The target was the putative restriction endonuclease domain-containing protein from Pseudomonadota, or possibly one domain of it. Its binding site comprised a set of β-strands with adjoining loops and the face of a helix, against which a 63-residue minibinder placed its first strand and second helix.

Target sequence: MADPQPAGMTAEAYLAWEAEQPLKHEFVAGEIFAMGGASDRHVTVTLNVASALRQQLRGGGCRTYMADMKVRVAAADAFFYPDVLVTCDPADHQRSQHKEAPCLVVEVLSPSTAAYDRGAKFAAYRKLPSLREYLLIDPEIGSLELYRADGQGHWVLYPHEAHEEVVLASLEARLIGAEVFEDAPPGPEPR

Starting binder sequence: MDEEEKKLLGRPDRVVFDDDKVFFYKKDENGNEKVIFEMEAKDFDGDIIRVLLKNKSKLKRER

The predicted pose of the binder on its target:
């Protein structure tokens, strides 16, 4: 049984502590949050996205990770486990336990996290200087919500319906909605 | 923003996040884009996006 952590746990203490835990935890400004399991549909959409990006980015300088790779957002004092991330920074290729410079983060929404991922989590991710695009996929309503940095201090949402093609300008890549939702059709979660 | 306002606004074509404000844009039938709503960033709730995006694009529904 691990001892209680002091209030305001540091990022360094979090990394050491979390490496010994049986479950993954996200970290925000001294607080830790245990991560639960994902549904079949959530995992399937994540796989479809990661597979498509892996195929399109093969042989280049960008690497795709899914599920188990942390992203550090230093300016937010945070560590997250995004569903998919892409980093093209050679320094990240030398970091084994977390990435610091993703250009794309993808989150697949669940009902319990959707407002957070659209709100405060997005606000935290915007503090990454490297981040160019943030993609939210909502299987319940069938949306692909692409947020793109405009290079002038703004972020712009380009909403897409489930059948549309999403162009990821930062990567010269694209996601086809029908492929994202393959074997994972949009709609209310089964009870 | 209340439920009636969300329904009246429909589906935005673009949403722009500034430090202080969030701006909601929609294209008219001539392709001109204009701000249809704005709010303080501190008042923004991510559920607003979910509700607005449940509305379908009118032009695509007519195909």
């Amino acid at each position: 049984m691990a001892d209680p952590q002091p209030a305001g746990m540091t990022a360094e203490a979090y990394l050491a502590w979390e490496a010994e835990q049986p479950l993954k935890h996200e970290f925000v400004a001294g607080e830790i949050f245990a991560m639960g399991g994902a549904s079949d549909r959530h995992v399937t959409v994540t796989l479809n996205v990661a597979s498509a990006l892996r195929q399109q980015l093969r042989g280049g300088g960008c690497r795709t990770y899914m599920a188990d790779m942390k992203v550090r957002v230093a300016a937010a004092d945070a560590f997250f486990y995004p569903d998919v991330l892409v980093t093209c920074d050679p320094a990240d290729h030398q970091r084994s336990q977390h990435k610091e410079a993703p250009c794309l983060v993808v989150e697949v929404l669940s009902p319990s996290t959707a407002a957070y991922d659209r709100g405060a989590k997005f606000a935290a991710y915007r503090k990454l200087p490297s981040l160019r695009e943030y993609l939210l996929i909502d299987p319940e309503i069938g949306s692909l919500e692409l947020y793109r940095a405009d290079g002038q201090g703004h972020w712009v949402l380009y909403p897409h319906e489930a059948h549309e093609e999403v162009v990821l300008a930062s990567l010269e890549a694209r996601l086809i909605g029908a492929e994202v939702f393959e074997d994972a059709p949009p709609g209310p979660e089964p009870r | 923003m209340d439920e009636e306002e969300k329904k009246l606004l429909g589906r935005p074509d673009r949403v722009v996040f500034d430090d202080d404000k969030v701006f909601f844009y929609k294209k008219d039938e001539n392709g001109n884009e204009k701000v249809i709503f704005e709010m303080e960033a501190k008042d923004f709730d991510g559920d607003i996006i979910r509700v607005l995006l449940k509305n379908k694009s009118k032009l695509k529904r007519e195909r």

All structures and effects on binding described here were computed by structure prediction, and none was measured in a laboratory. Each mutant was made from, and compared with, the best binder up to that point, termed the parent sequence.

## Mutant 1: I49T

Binder Ile49, in the second helix, lay against target Arg118 and Leu157. With I49T included, the binder was predicted to fall far short of the parent sequence. No reliable binding mode emerged, suggesting that the smaller, polar threonine could not replace the hydrophobic contact made by isoleucine.

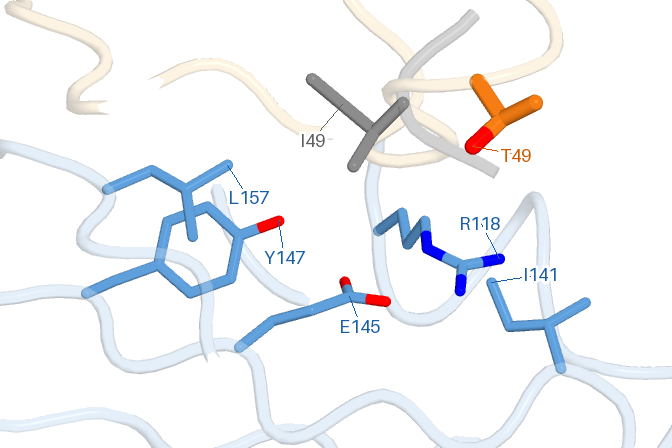
I49T superimposed on the parent pose near target Arg118 and Leu157, with the old side chain gray, the new one orange and target residues blue. Each close-up shows one of several predicted models, with close polar atoms joined by dashes; the description keeps to bonds found in a majority of the models.

## Mutant 2: Y25F and R50E

Binder Tyr25, in the second strand, had no consistent target contact, whereas Arg50, in the second helix, touched target Arg118 and Ile141. The double mutant was predicted to associate far less readily than the parent sequence. It could not be placed with confidence. The charge reversal at the interface was the likelier cause, although this mutant did not separate the substitutions.

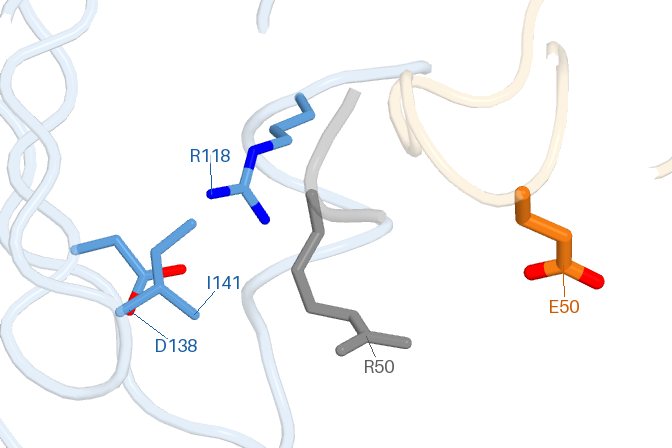
R50E overlaid on the parent pose, with target Arg118, Asp138 and Ile141.

## Mutant 3: D18A

Binder Asp18, in the loop after the first strand, rested on target His154. Introduced into the binder, D18A improved the predicted affinity and was carried forward. Alanine kept the His154 contact, while binder Val16 lost its own and binder Ser57 gained a hydrogen bond to target Glu161. Removing the carboxylate may have lowered the cost of shedding water on binding.

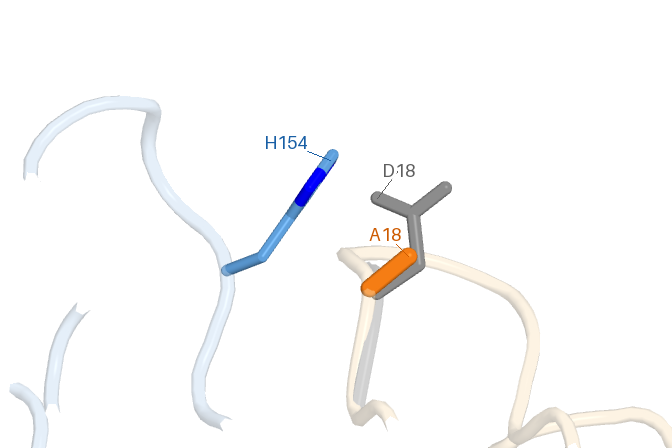
D18A beside target His154.

## Mutant 4: R50E

In the new parent sequence, binder Arg50 contacted target Arg118. With R50E alone, the computed affinity was far lower. No dependable pose was found, so the charge reversal was damaging even without Y25F. Repulsion from nearby target Asp138 was a plausible reason.

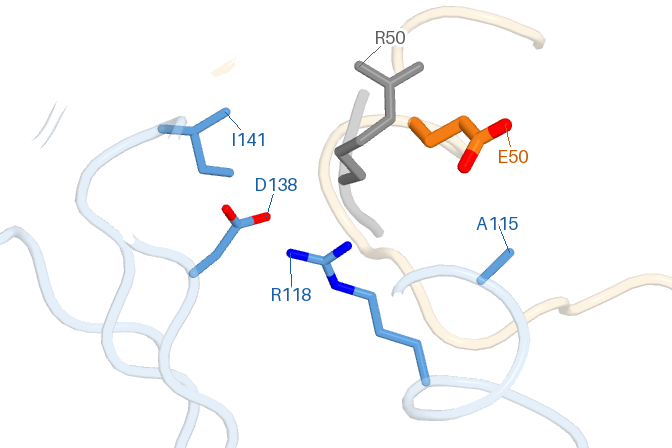
R50E overlaid on the parent pose, with target Ala115, Arg118, Asp138 and Ile141.

## Mutant 5: R50H

R50H replaced the same binder arginine, adjacent to target Arg118, with a shorter, mostly neutral ring. The prediction was a large regression from the parent sequence. The binding mode was again uncertain, implying that avoiding a negative charge was insufficient and that arginine's reach or positive charge mattered.

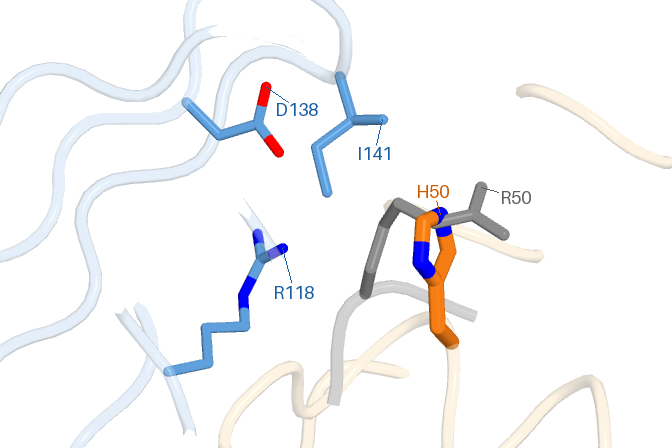
R50H overlaid on the parent pose, with target Arg118, Asp138 and Ile141.

## Mutant 6: R50K and L53D

Binder Arg50 touched target Arg118, and binder Leu53, a helical turn away, lay against target Glu145 and Pro159. With both substitutions, the binder was expected to underperform the parent sequence severely. Its position on the target was unresolved. Lysine preserved the positive charge, but aspartate put an acid near Glu145 in place of a hydrophobic group; either substitution could have contributed.

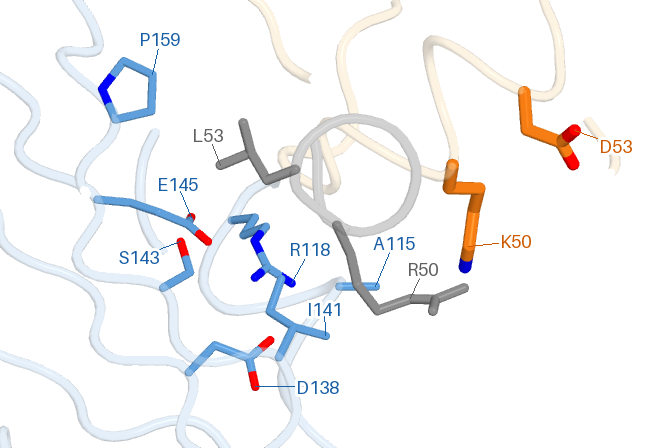
R50K and L53D overlaid on the parent pose, near target Arg118, Asp138, Glu145 and Pro159.

## Mutant 7: F17H

Binder Phe17, in the first strand, nestled among target Phe122, Tyr147 and Trp155, and its backbone hydrogen-bonded to that of Trp155. The F17H mutant was modelled as associating much less readily than the parent sequence. No convincing complex was obtained, probably because the smaller, more polar histidine suited this aromatic cluster poorly.

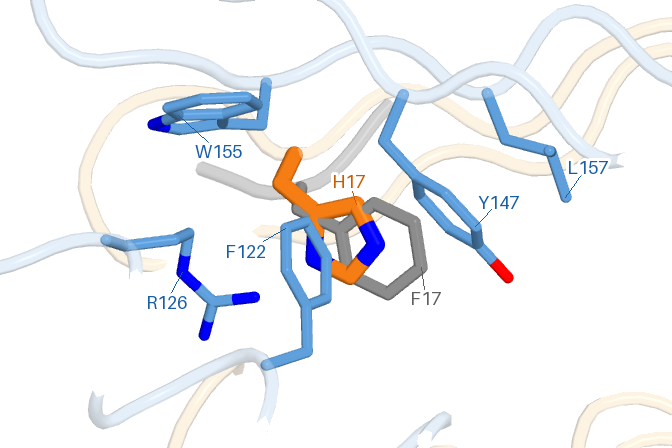
F17H overlaid on the parent pose, near target Phe122, Tyr147 and Trp155.

## Mutant 8: V15F

Binder Val15, in the first strand, touched target Leu157 and paired with it through a backbone hydrogen bond. Introducing V15F left the predicted affinity about the same, and it was not retained. Phenylalanine kept these interactions and reached target Pro159, but the binder shifted. Among other changes, binder Phe44 met Leu157, binder Ile49 moved from target Arg118 to Ile141, and binder Val16 left target Val156. Gains and losses apparently cancelled.

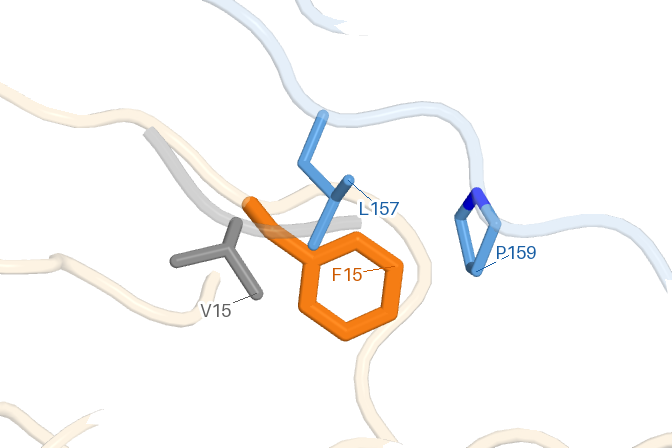
V15F with target Leu157 and Pro159.

## Mutant 9: D13S

Binder Asp13, in the first strand, only grazed target Leu157 and Pro159. The computed affinity of the D13S mutant was higher, and it became the parent sequence. Serine was equally peripheral, so the contacts did not explain the gain. Removing a negative charge near an acidic target surface may have helped.

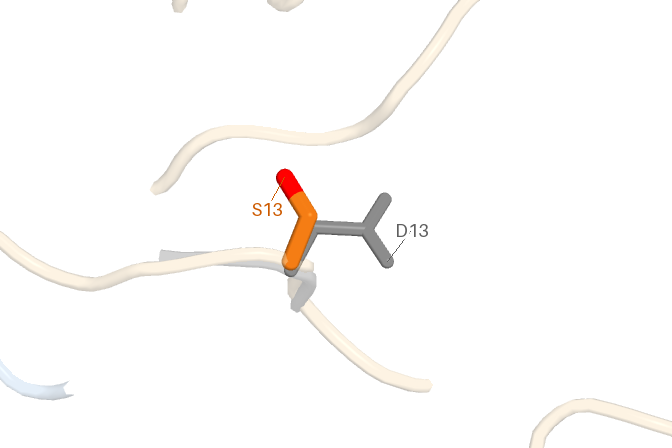
D13S, with no target residue near enough to be drawn.

## Mutant 10: A18L and L53I

Binder Ala18 contacted target His154, and binder Leu53 contacted target Glu145 and Pro159. The prediction for the pair was essentially no change, and the parent sequence was kept. Leu18 stayed on His154, while Ile53 instead met target Ser143 and Glu161 in a shifted pose. Elsewhere, the backbone of binder Asp19 gained a hydrogen bond to target Arg126 and binder Phe17 lost its packing against target Trp155, among other possibly offsetting changes.

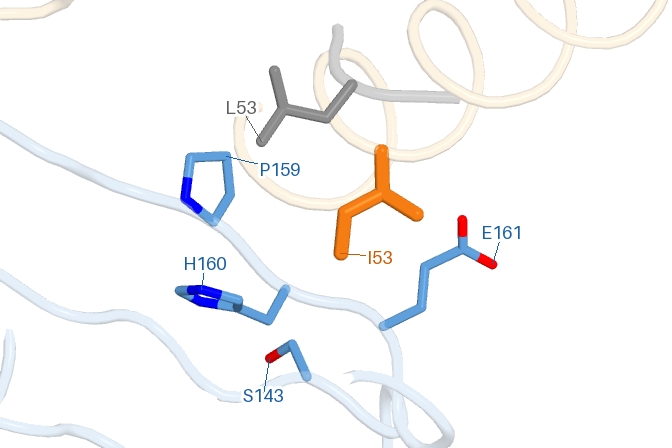
L53I with the parent overlaid on the new pose, near target Ser143, Pro159, His160 and Glu161.

## Mutant 11: R14K and A18S

Binder Arg14, in the first strand, lay against target Val156, and binder Ala18 against target His154. With R14K and A18S included, the binder was predicted to outbind the parent sequence, and both were carried forward. Lys14 touched target Tyr158 as well as Val156, and Ser18 remained on His154. Lysine may have fitted the strand surface better, but neither substitution was tested alone.

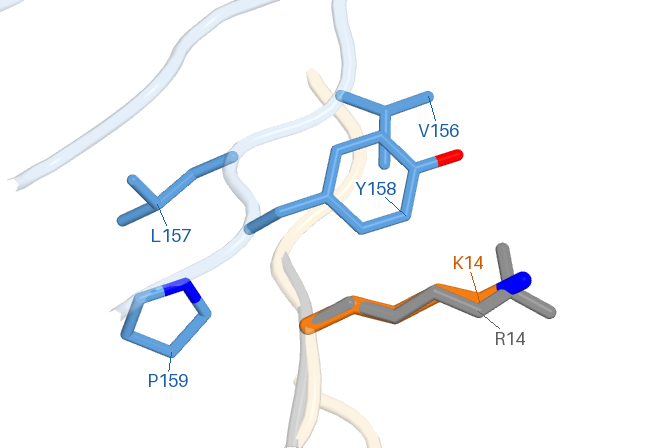
R14K with target Val156, Leu157, Tyr158 and Pro159.

## Mutant 12: S18Q

Binder Ser18 sat against target His154. The S18Q mutant was predicted to associate far less readily than the parent sequence. Glutamine kept that contact, but binder Lys56 lost a hydrogen bond to the backbone of target Ile141. Size alone was an unlikely explanation, since leucine had been tolerated alongside L53I; a long polar side chain may have been harder to accommodate.

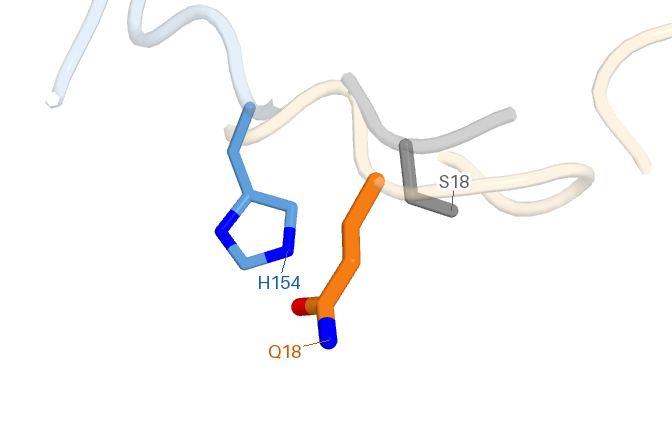
S18Q beside target His154.

## Mutant 13: V15I

Binder Val15 still touched target Leu157 and paired with its backbone. Introduced into the binder, V15I sharply compromised the predicted affinity. Isoleucine preserved these interactions, but binder Phe17 lost contact with target Phe122. Because the larger phenylalanine had been tolerated at position 15, the shape of isoleucine, more than its bulk, may have disturbed the seating of Phe17.

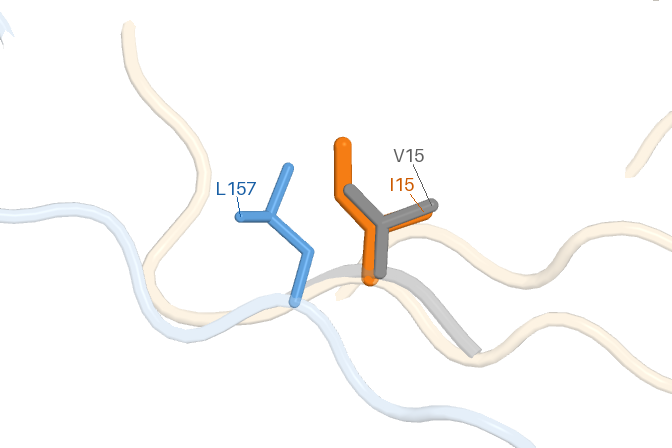
V15I beside target Leu157.

## Mutant 14: R50E

In this parent sequence, binder Arg50 contacted target Arg118 and Ile141. The modelled affinity of the R50E mutant was once more far lower. It yielded no trustworthy pose, indicating that the intervening substitutions had not compensated for reversing this charge.

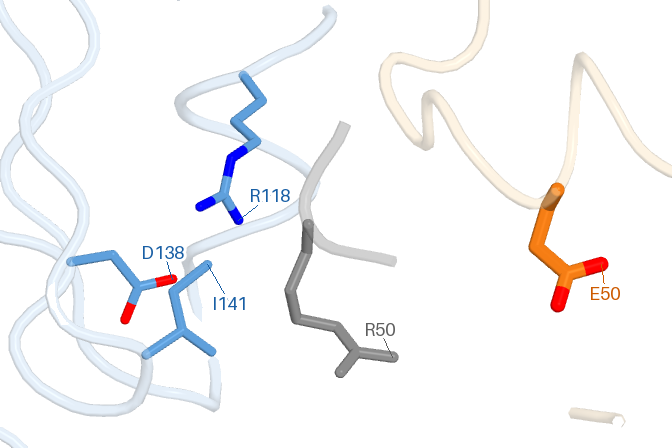
R50E overlaid on the parent pose, with target Arg118, Asp138 and Ile141.

## Mutant 15: R50E and L59E

Binder Arg50 lay against target Arg118 and Ile141, while binder Leu59, in the third helix, made no persistent target contact. The computed result was a steep regression from the parent sequence. Glu50 formed a salt bridge with Arg118 but sat close to the like-charged target Asp138, and Glu59 stayed out of steady contact. Binder Phe17 lost target Phe122, and binder Lys56 lost its hydrogen bond to Ile141. The salt bridge apparently could not offset the repulsion and lost contacts.

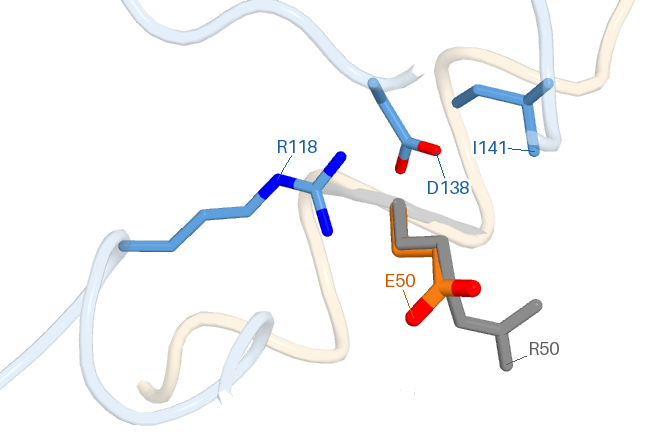
R50E with target Arg118, Asp138 and Ile141.

## Mutant 16: E40P

Binder Glu40, in the third strand, had no stable contact with the target. With E40P included, the binder was predicted to track the parent sequence closely, and the substitution was not adopted. Proline likewise stayed clear of the interface, which may explain why a residue that often disrupts strands was tolerated.

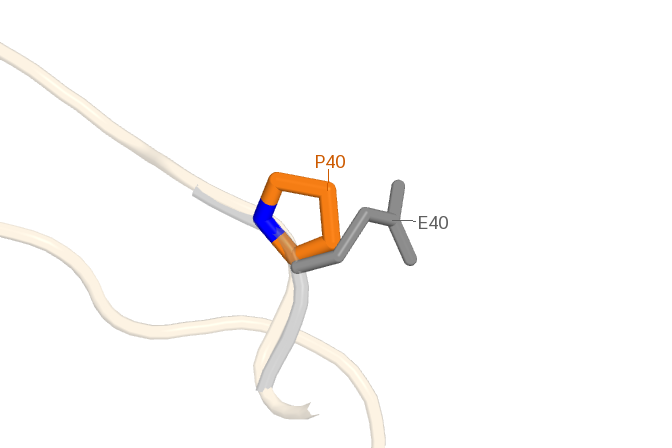
E40P, with no target residue near enough to be drawn.

## Final design and target preferences

The best design was mutant 11, which differed from the start by D13S, R14K and D18S. It was predicted to bind far better than the starting binder, with a confidently modelled interface.

Final binder sequence: MDEEEKKLLGRPSKVVFSDDKVFFYKKDENGNEKVIFEMEAKDFDGDIIRVLLKNKSKLKRER

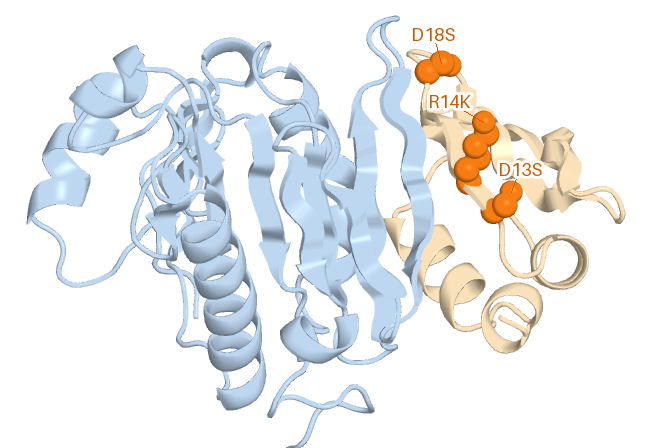
The final complex, with the target pale blue, the binder pale orange and the side chains changed from the start as orange spheres.

The predictions favored a binder strand paired with the backbone of target Trp155 and Leu157, with binder Phe17 in the aromatic cluster and valine at position 15, where phenylalanine was also tolerated. On the binder's second helix, they favored hydrophobic Ile49 against target Arg118 and Leu157, the long, positive Arg50 near target Ile141 and Asp138, and probably a hydrophobic residue at position 53. Small, uncharged side chains were preferred to aspartate at binder positions 13 and 18, and Lys14 was favored in combination with Ser18. The predictions argued against isoleucine at binder position 15, histidine at 17, glutamine at 18, threonine at 49, glutamate or histidine at 50 and, less certainly, aspartate at 53.